User: The target is the putative Se/S carrier protein-like domain-containing protein from Bacillota bacterium.

Target sequence: MTPELDLYIVTFHSTYWAFEAEQVLKDSGFQCRLRPVPREYSSSCGICAEVKAADLAAILDTLEQHGLEHDAAYGPLKGR

Starting minibinder: HNPPLSGLSAAERREYMARRLIDMIDELGEMMKNHAKSEEADPEILQKMAYGHETLIIALIEVLNQ

Model: All structures and binding outcomes here are computed predictions, not laboratory measurements.

User: The first change is p.Pro3Ile, at a binder loop proline with no steady target contact. Which way, if any, does it move binding?

Model: Predicted binding stays put. Ile3 finds no lasting partner either. Elsewhere, binder Leu5 gains target Lys26, and binder Tyr16 hydrogen-bonds to target Glu22 as binder Arg20 loses its salt bridge there, perhaps an even trade. The starting sequence remains the working design.

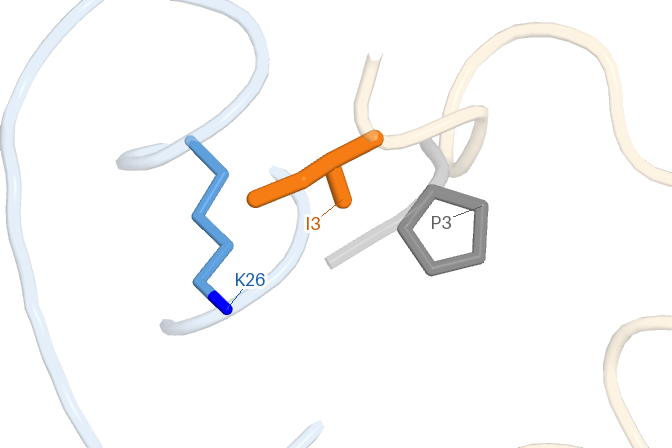
The p.Pro3Ile change and target Lys26, with the old side chain gray, the new one orange and the target blue. Only one of the repeated predictions is pictured each time, with dashes for its possible hydrogen bonds; the text counts only contacts that most of the models share.

User: Binder Met17, in helix 1, rests against target Tyr16 and Phe19. Is p.Met17Tyr likely to hurt the interaction?

Model: Yes, it is predicted to hurt, and is dropped. No reliable bound arrangement emerges. A rigid ring may not fit where flexible methionine adapts to two aromatic neighbours.

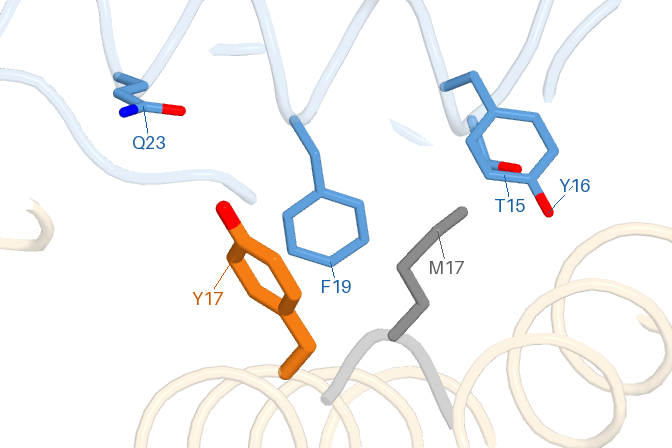
The p.Met17Tyr change with target Thr15, Tyr16, Phe19 and Gln23.

User: Binder Pro4, in the loop, has no lasting target contact. How does p.Pro4Asp fare against the working design?

Model: About equally in the prediction, so it is not kept. Asp4 also stays free of the target, which may explain this, although binder Asn2 now leans on target Lys26.

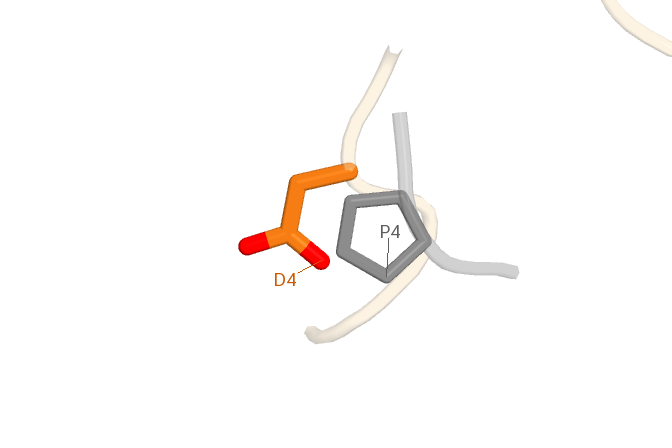
The p.Pro4Asp change, with no target residue close enough to draw.

User: Binder Arg13 grazes target Tyr16, Met17 meets target Tyr16 and Phe19, and Met24 lies against target Phe19, Leu34, Arg35, Pro36 and Ile47. Where does p.Arg13Met + p.Met17His + p.Met24Tyr move binding?

Model: Sharply downward in the prediction, with no dependable placement of the binder. Replacing both methionines with more polar rings plausibly spoils the hydrophobic fit, but no single change can be blamed.

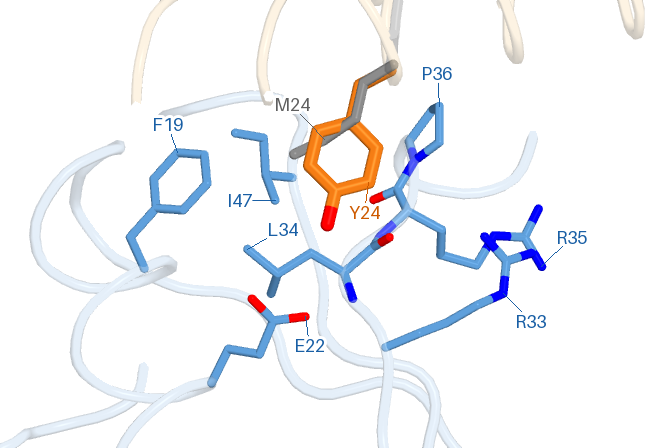
The p.Met24Tyr change overlaid near target Phe19, Leu34, Arg35, Pro36 and Ile47.

User: Binder Asn2, in the loop, brushes target Glu22 and Lys26. Is p.Asn2Arg likely to hurt?

Model: No, the predicted interaction stays about the same, and Asn2 is retained. Arg2 only skims target Asp27, apparently too loosely for their opposite charges to matter.

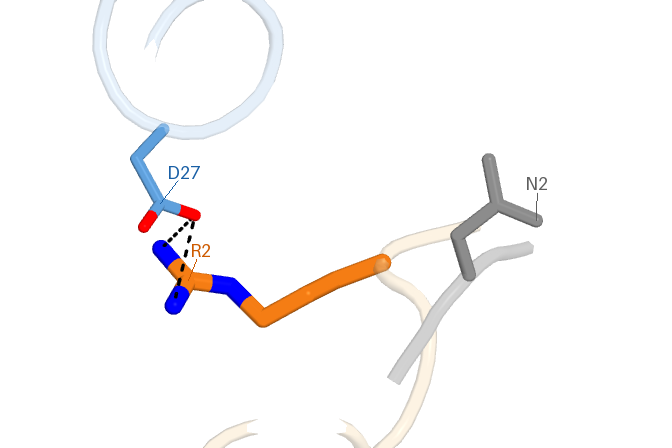
The p.Asn2Arg change with target Asp27.

User: Binder Pro4 has no steady partner, Leu5 sits on target Phe19, and Met17 on target Tyr16 and Phe19. How does p.Pro4Tyr + p.Leu5Val + p.Met17Asn fare?

Model: It is predicted to fare worse, and its position on the target is uncertain. Shorter valine and polar asparagine may cover target Phe19 poorly, though the changes are not separated.

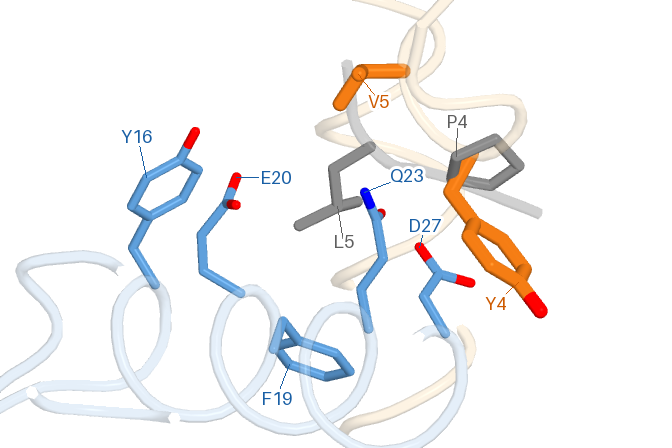
The p.Pro4Tyr + p.Leu5Val changes overlaid near target Tyr16, Phe19, Glu20, Gln23 and Asp27.

User: Binder Lys48, in helix 2, just reaches target Arg39. In what direction does p.Lys48Asp move binding?

Model: Strongly upward in the prediction, and this becomes the working design. Asp48 forms a salt bridge with target Arg80, and the binder shifts. Its Tyr51 now meets target Arg39, and its Thr55 meets target Pro36 and Gly46. In exchange, binder Met24 leaves target Pro36 and Ile47, and binder Glu27 loses its bridge to target Arg33. Reversing the charge probably turns repulsion from the target's arginines into attraction.

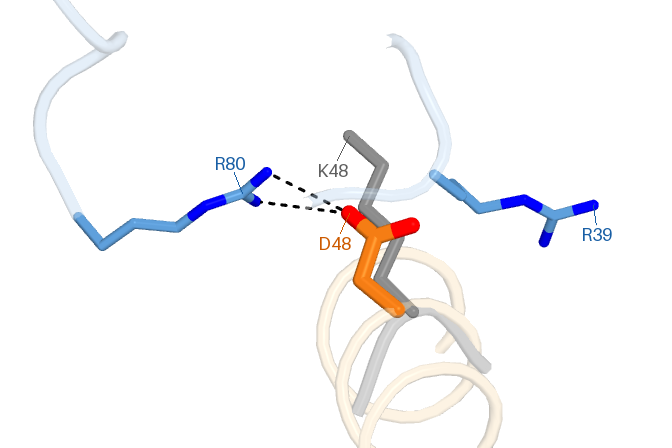
The p.Lys48Asp change with target Arg39 and Arg80.

User: Binder Pro3 now grazes target Gln23, Leu21 rests on target Phe19, and Met24 on target Leu34 and Arg35. Is p.Pro3Leu + p.Leu21Ile + p.Met24Ala likely to hurt?

Model: Yes, predicted binding suffers badly. Ile21 still reaches target Phe19, but neither Leu3 nor Ala24 holds a contact. Alanine seems too short to reach the target strand, a plausible cause that this step does not isolate.

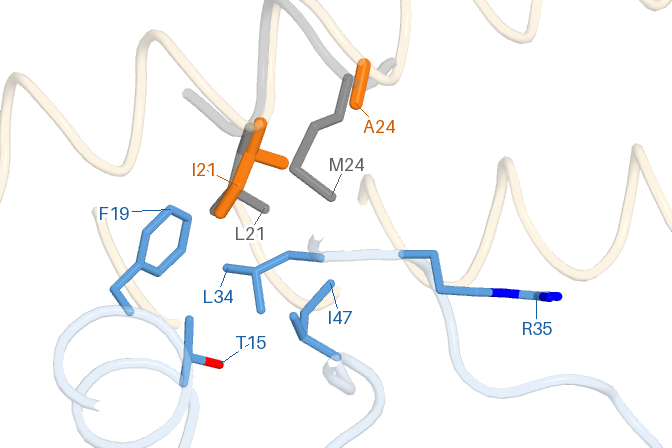
The p.Leu21Ile + p.Met24Ala changes with target Thr15, Phe19, Leu34, Arg35 and Ile47.

User: Binder Tyr16 brushes target Phe19 and Glu22, Tyr51 lies against target Arg39, and Gly52 skims target Pro36. How does p.Tyr16Lys + p.Tyr51Trp + p.Gly52Val fare?

Model: Far worse in the prediction, with no trustworthy complex to inspect. Glycine lets a helix approach closely, so valine might crowd target Pro36, but either tyrosine replacement could also matter.

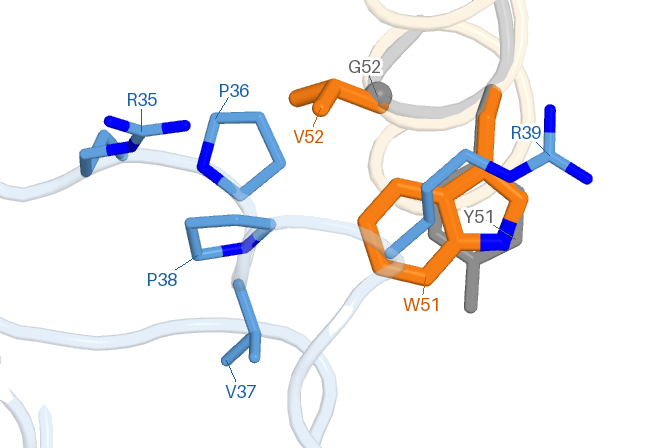
The p.Tyr51Trp + p.Gly52Val changes overlaid near target Arg35 through Arg39.

User: Binder Leu5 contacts target Phe19 and Glu20, Arg20 lies on target Phe19 and bridges to Glu22, and Asp48 pairs with target Arg80. Which way does p.Leu5Val + p.Arg20Met + p.Asp48Trp move binding?

Model: Predicted binding falls steeply. Val5 touches target Glu20 and Gln23 but leaves Phe19, Met20 keeps only target Phe19, and Trp48 merely grazes target Arg35. Neutral side chains cannot preserve the two salt bridges, whose loss probably contributes.

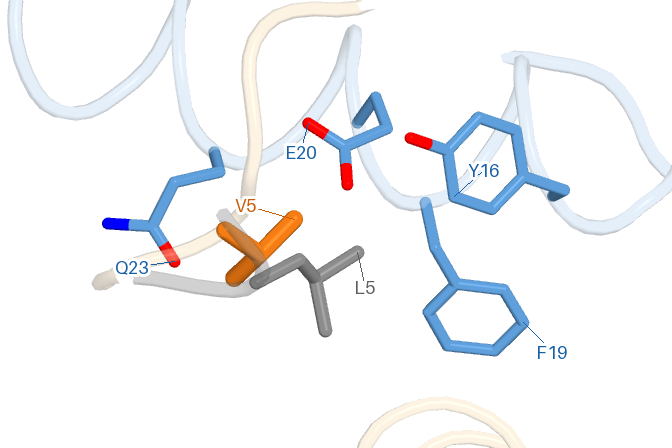
The p.Leu5Val change with target Tyr16, Phe19, Glu20 and Gln23.

User: Binder Asn2 skims target Gln23, Arg13 leans on target Tyr16, and Ala59, in helix 2, on target Ile47. Is p.Asn2Leu + p.Arg13Asp + p.Ala59Tyr likely to hurt?

Model: Yes, the predicted loss is large. Leu2 gains target Tyr16 and Trp17, while Asp13 hardly reaches that tyrosine. Tyr59 covers target Thr15, Gly46 and Ile47 and hydrogen-bonds to the Gly46 backbone. However, binder Met17 loses target Thr15 and Tyr16, and binder Thr55 loses target Pro36. The new contacts may come at the expense of more valuable ones.

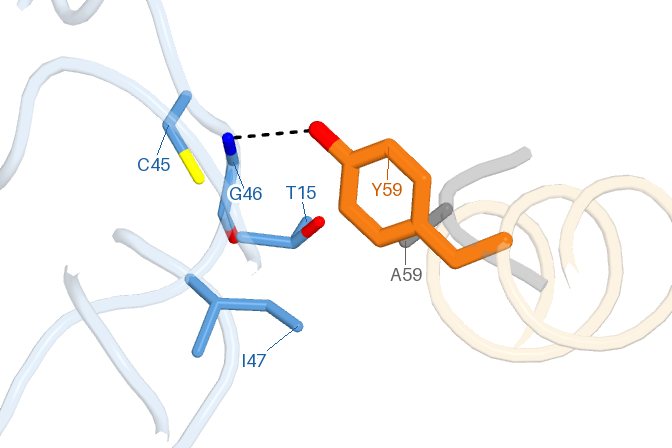
The p.Ala59Tyr change with target Thr15, Cys45, Gly46 and Ile47.

User: Binder Pro3 and Pro4 lightly touch target Gln23, and Gln47, in helix 2, brushes target Arg39. How does p.Pro3Tyr + p.Pro4Asn + p.Gln47Glu fare?

Model: About equally in the prediction, so the working design stands. Tyr3 makes a backbone hydrogen bond to target Gln23, Asn4 grazes target Glu20 and Gln23, and Glu47 forms a salt bridge with target Arg39. Such polar contacts may only just repay the cost of displacing water.

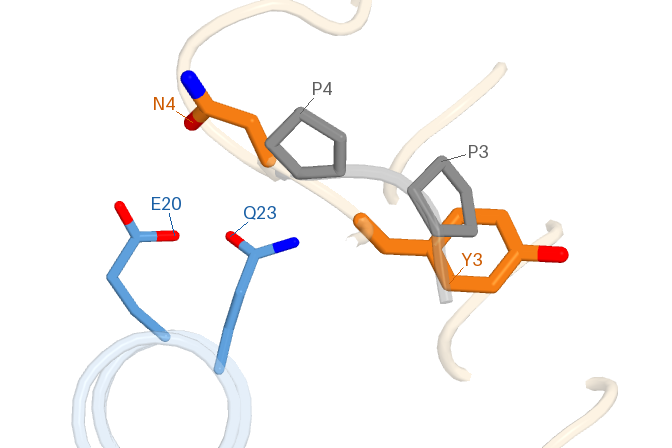
The p.Pro3Tyr + p.Pro4Asn changes with target Glu20 and Gln23.

User: With binder Gln47 still brushing target Arg39, where does p.Gln47Asp alone move binding?

Model: Predicted binding stays put, and the change is not adopted at this step. Asp47 bridges to target Arg39 as glutamate does, suggesting that this pairing alone adds little.

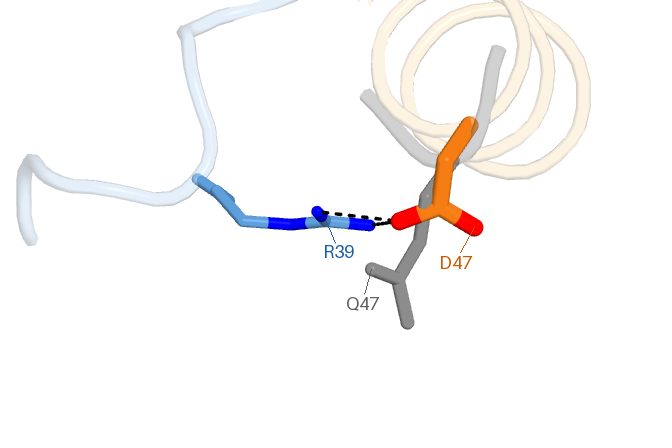
The p.Gln47Asp change with target Arg39.

User: Binder Pro3 grazes target Gln23, Tyr51 rests on target Arg39, and Ala59 on target Ile47. Is p.Pro3Asn + p.Tyr51Leu + p.Ala59Pro likely to hurt?

Model: Yes, it is expected to hurt greatly. Asn3 hydrogen-bonds to target Gln23, Leu51 keeps target Arg39, and Pro59 meets target Thr15 instead of Ile47. These contacts hardly explain the drop. Proline may distort helix 2, or leucine may substitute poorly for a flat ring against arginine.

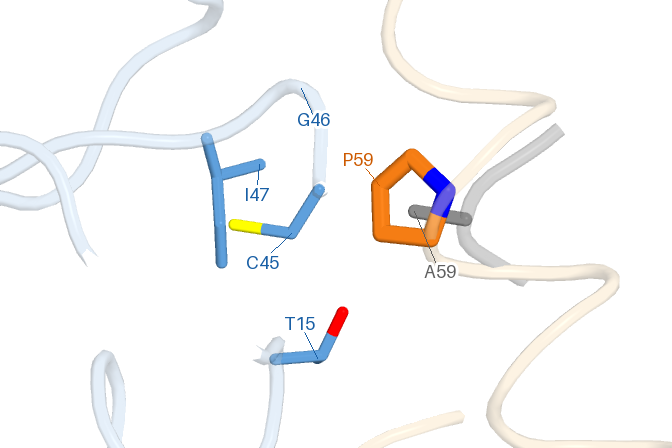
The p.Ala59Pro change with target Thr15, Cys45, Gly46 and Ile47.

User: Binder Arg20 and Leu21 share target Phe19, Arg20 also pairs with target Glu22, and Leu56 sits on target Pro36. How does p.Arg20Lys + p.Leu21Arg + p.Leu56Ile fare?

Model: Far worse in the prediction, without a reliable binding mode. Arginine at 21 would put charge into a hydrophobic patch, though the two conservative swaps also alter reach and shape.

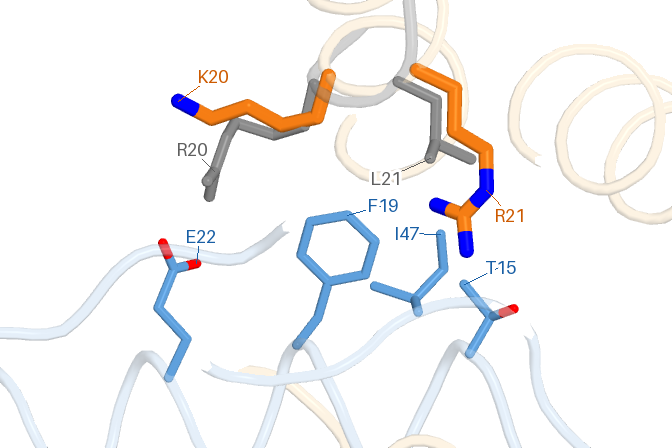
The p.Arg20Lys + p.Leu21Arg changes overlaid near target Thr15, Phe19, Glu22 and Ile47.

User: Binder Pro3 skims target Gln23, Ser6 in the same loop skims target Glu20, and Ala59 contacts target Ile47. Which way does p.Pro3Ile + p.Ser6His + p.Ala59Val move binding?

Model: Upward in the prediction, and all three enter the working design. Ile3 still only brushes target Gln23, His6 hydrogen-bonds to target Glu20, and Val59 settles against target Thr15 and Gly46. Since p.Pro3Ile alone is neutral in the starting design, histidine's longer reach and valine's modest extra bulk are the likelier contributors.

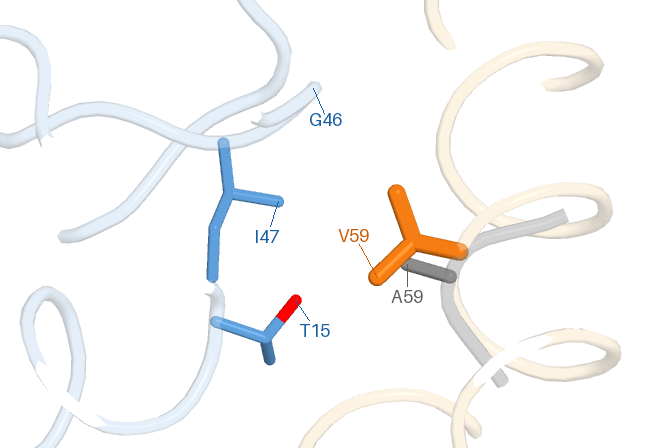
The p.Ala59Val change with target Thr15, Gly46 and Ile47.

User: Binder Arg13 leans on target Tyr16, Arg20 engages target Phe19 and Glu22, and Asp48 now bridges to target Arg39. Is p.Arg13Pro + p.Arg20Lys + p.Asp48Pro likely to hurt?

Model: Yes, predicted binding is far poorer, and the binder finds no convincing position. Proline lacks the backbone hydrogen that helices use for bonding, so one in each helix may disturb the fold. The acid at 48 disappears too.

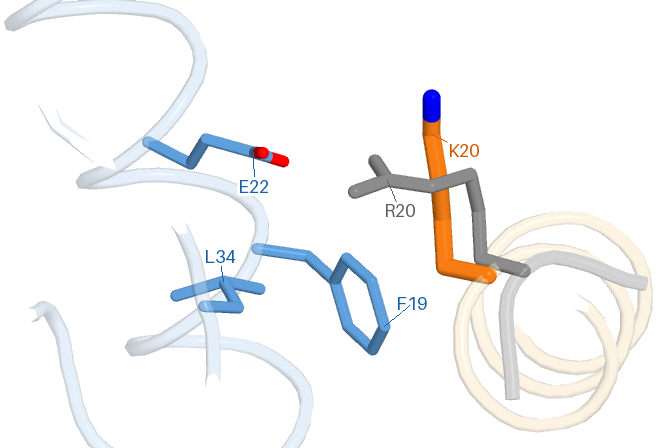
The p.Arg20Lys change overlaid near target Phe19, Glu22 and Leu34.

User: Binder Ala10, in helix 1, has no steady partner, Arg13 rests on target Tyr16, and Gln47 grazes target Arg39. How does p.Ala10Lys + p.Arg13Gln + p.Gln47Asp fare?

Model: It is predicted to fare better, and all three are kept. Lys10 holds no target contact, Gln13 stays on target Tyr16, and Asp47 bridges to target Arg39. That bridge alone makes little difference in the earlier working design, so the gain may depend on the combination; the contacts do not settle it.

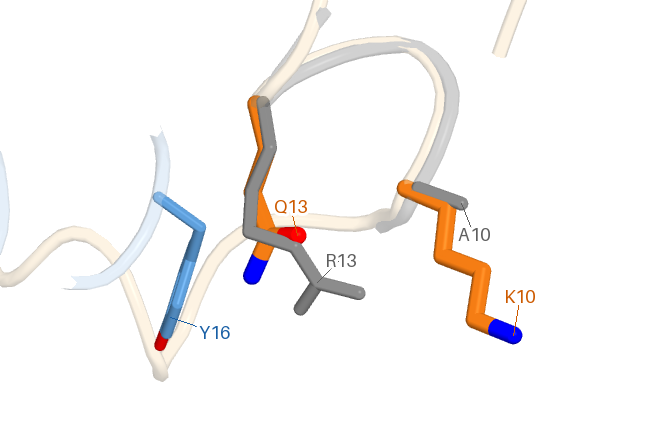
The p.Ala10Lys + p.Arg13Gln changes with target Tyr16.

User: Which design is best overall?

Model: The one carrying p.Pro3Ile + p.Ser6His + p.Ala10Lys + p.Arg13Gln + p.Gln47Asp + p.Lys48Asp + p.Ala59Val. It is predicted to bind far better than the start, with a confidently modelled interface.

Final sequence: HNIPLHGLSKAEQREYMARRLIDMIDELGEMMKNHAKSEEADPEILDDMAYGHETLIIVLIEVLNQ

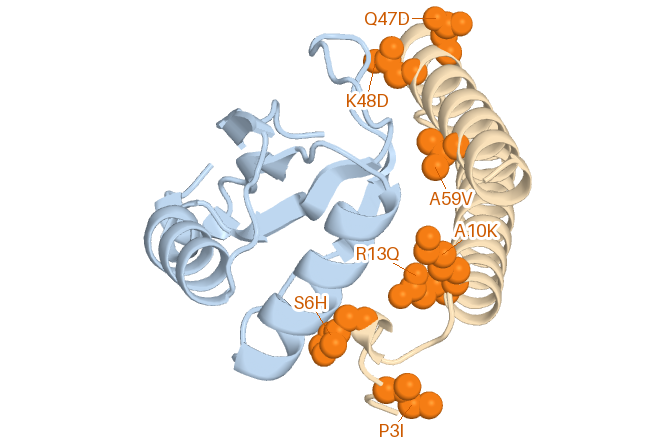
The final complex, with the target pale blue, the binder pale orange and the changed side chains as orange spheres.

User: What does this target want from a binder?

Model: The predictions favor hydrophobic cover for target Phe19 from binder Leu5, Tyr16, Met17 and Leu21, with binder Arg20 adding a salt bridge to target Glu22. Long, flexible methionine suits binder position 17, and also 24, where it reaches target Leu34 and Arg35.

On helix 2, they favor negative charge facing the target's arginines, above all Asp48, with Asp47 and Tyr51 also meeting target Arg39. Binder Thr55 and Leu56 cover target Pro36, and compact Val59 fits against target Thr15, Gly46 and Ile47. In the binder's loop, His6 offers target Glu20 a hydrogen bond, while single changes at positions 2 to 4 matter little.

The predictions disfavor tyrosine at binder position 17 and lysine at 48. Combined changes also suggest avoiding helix prolines, charge at 21, alanine or tyrosine at 24, added bulk at 51 and 52, a large ring at 59, and loss of the salt bridges at 20 and 48.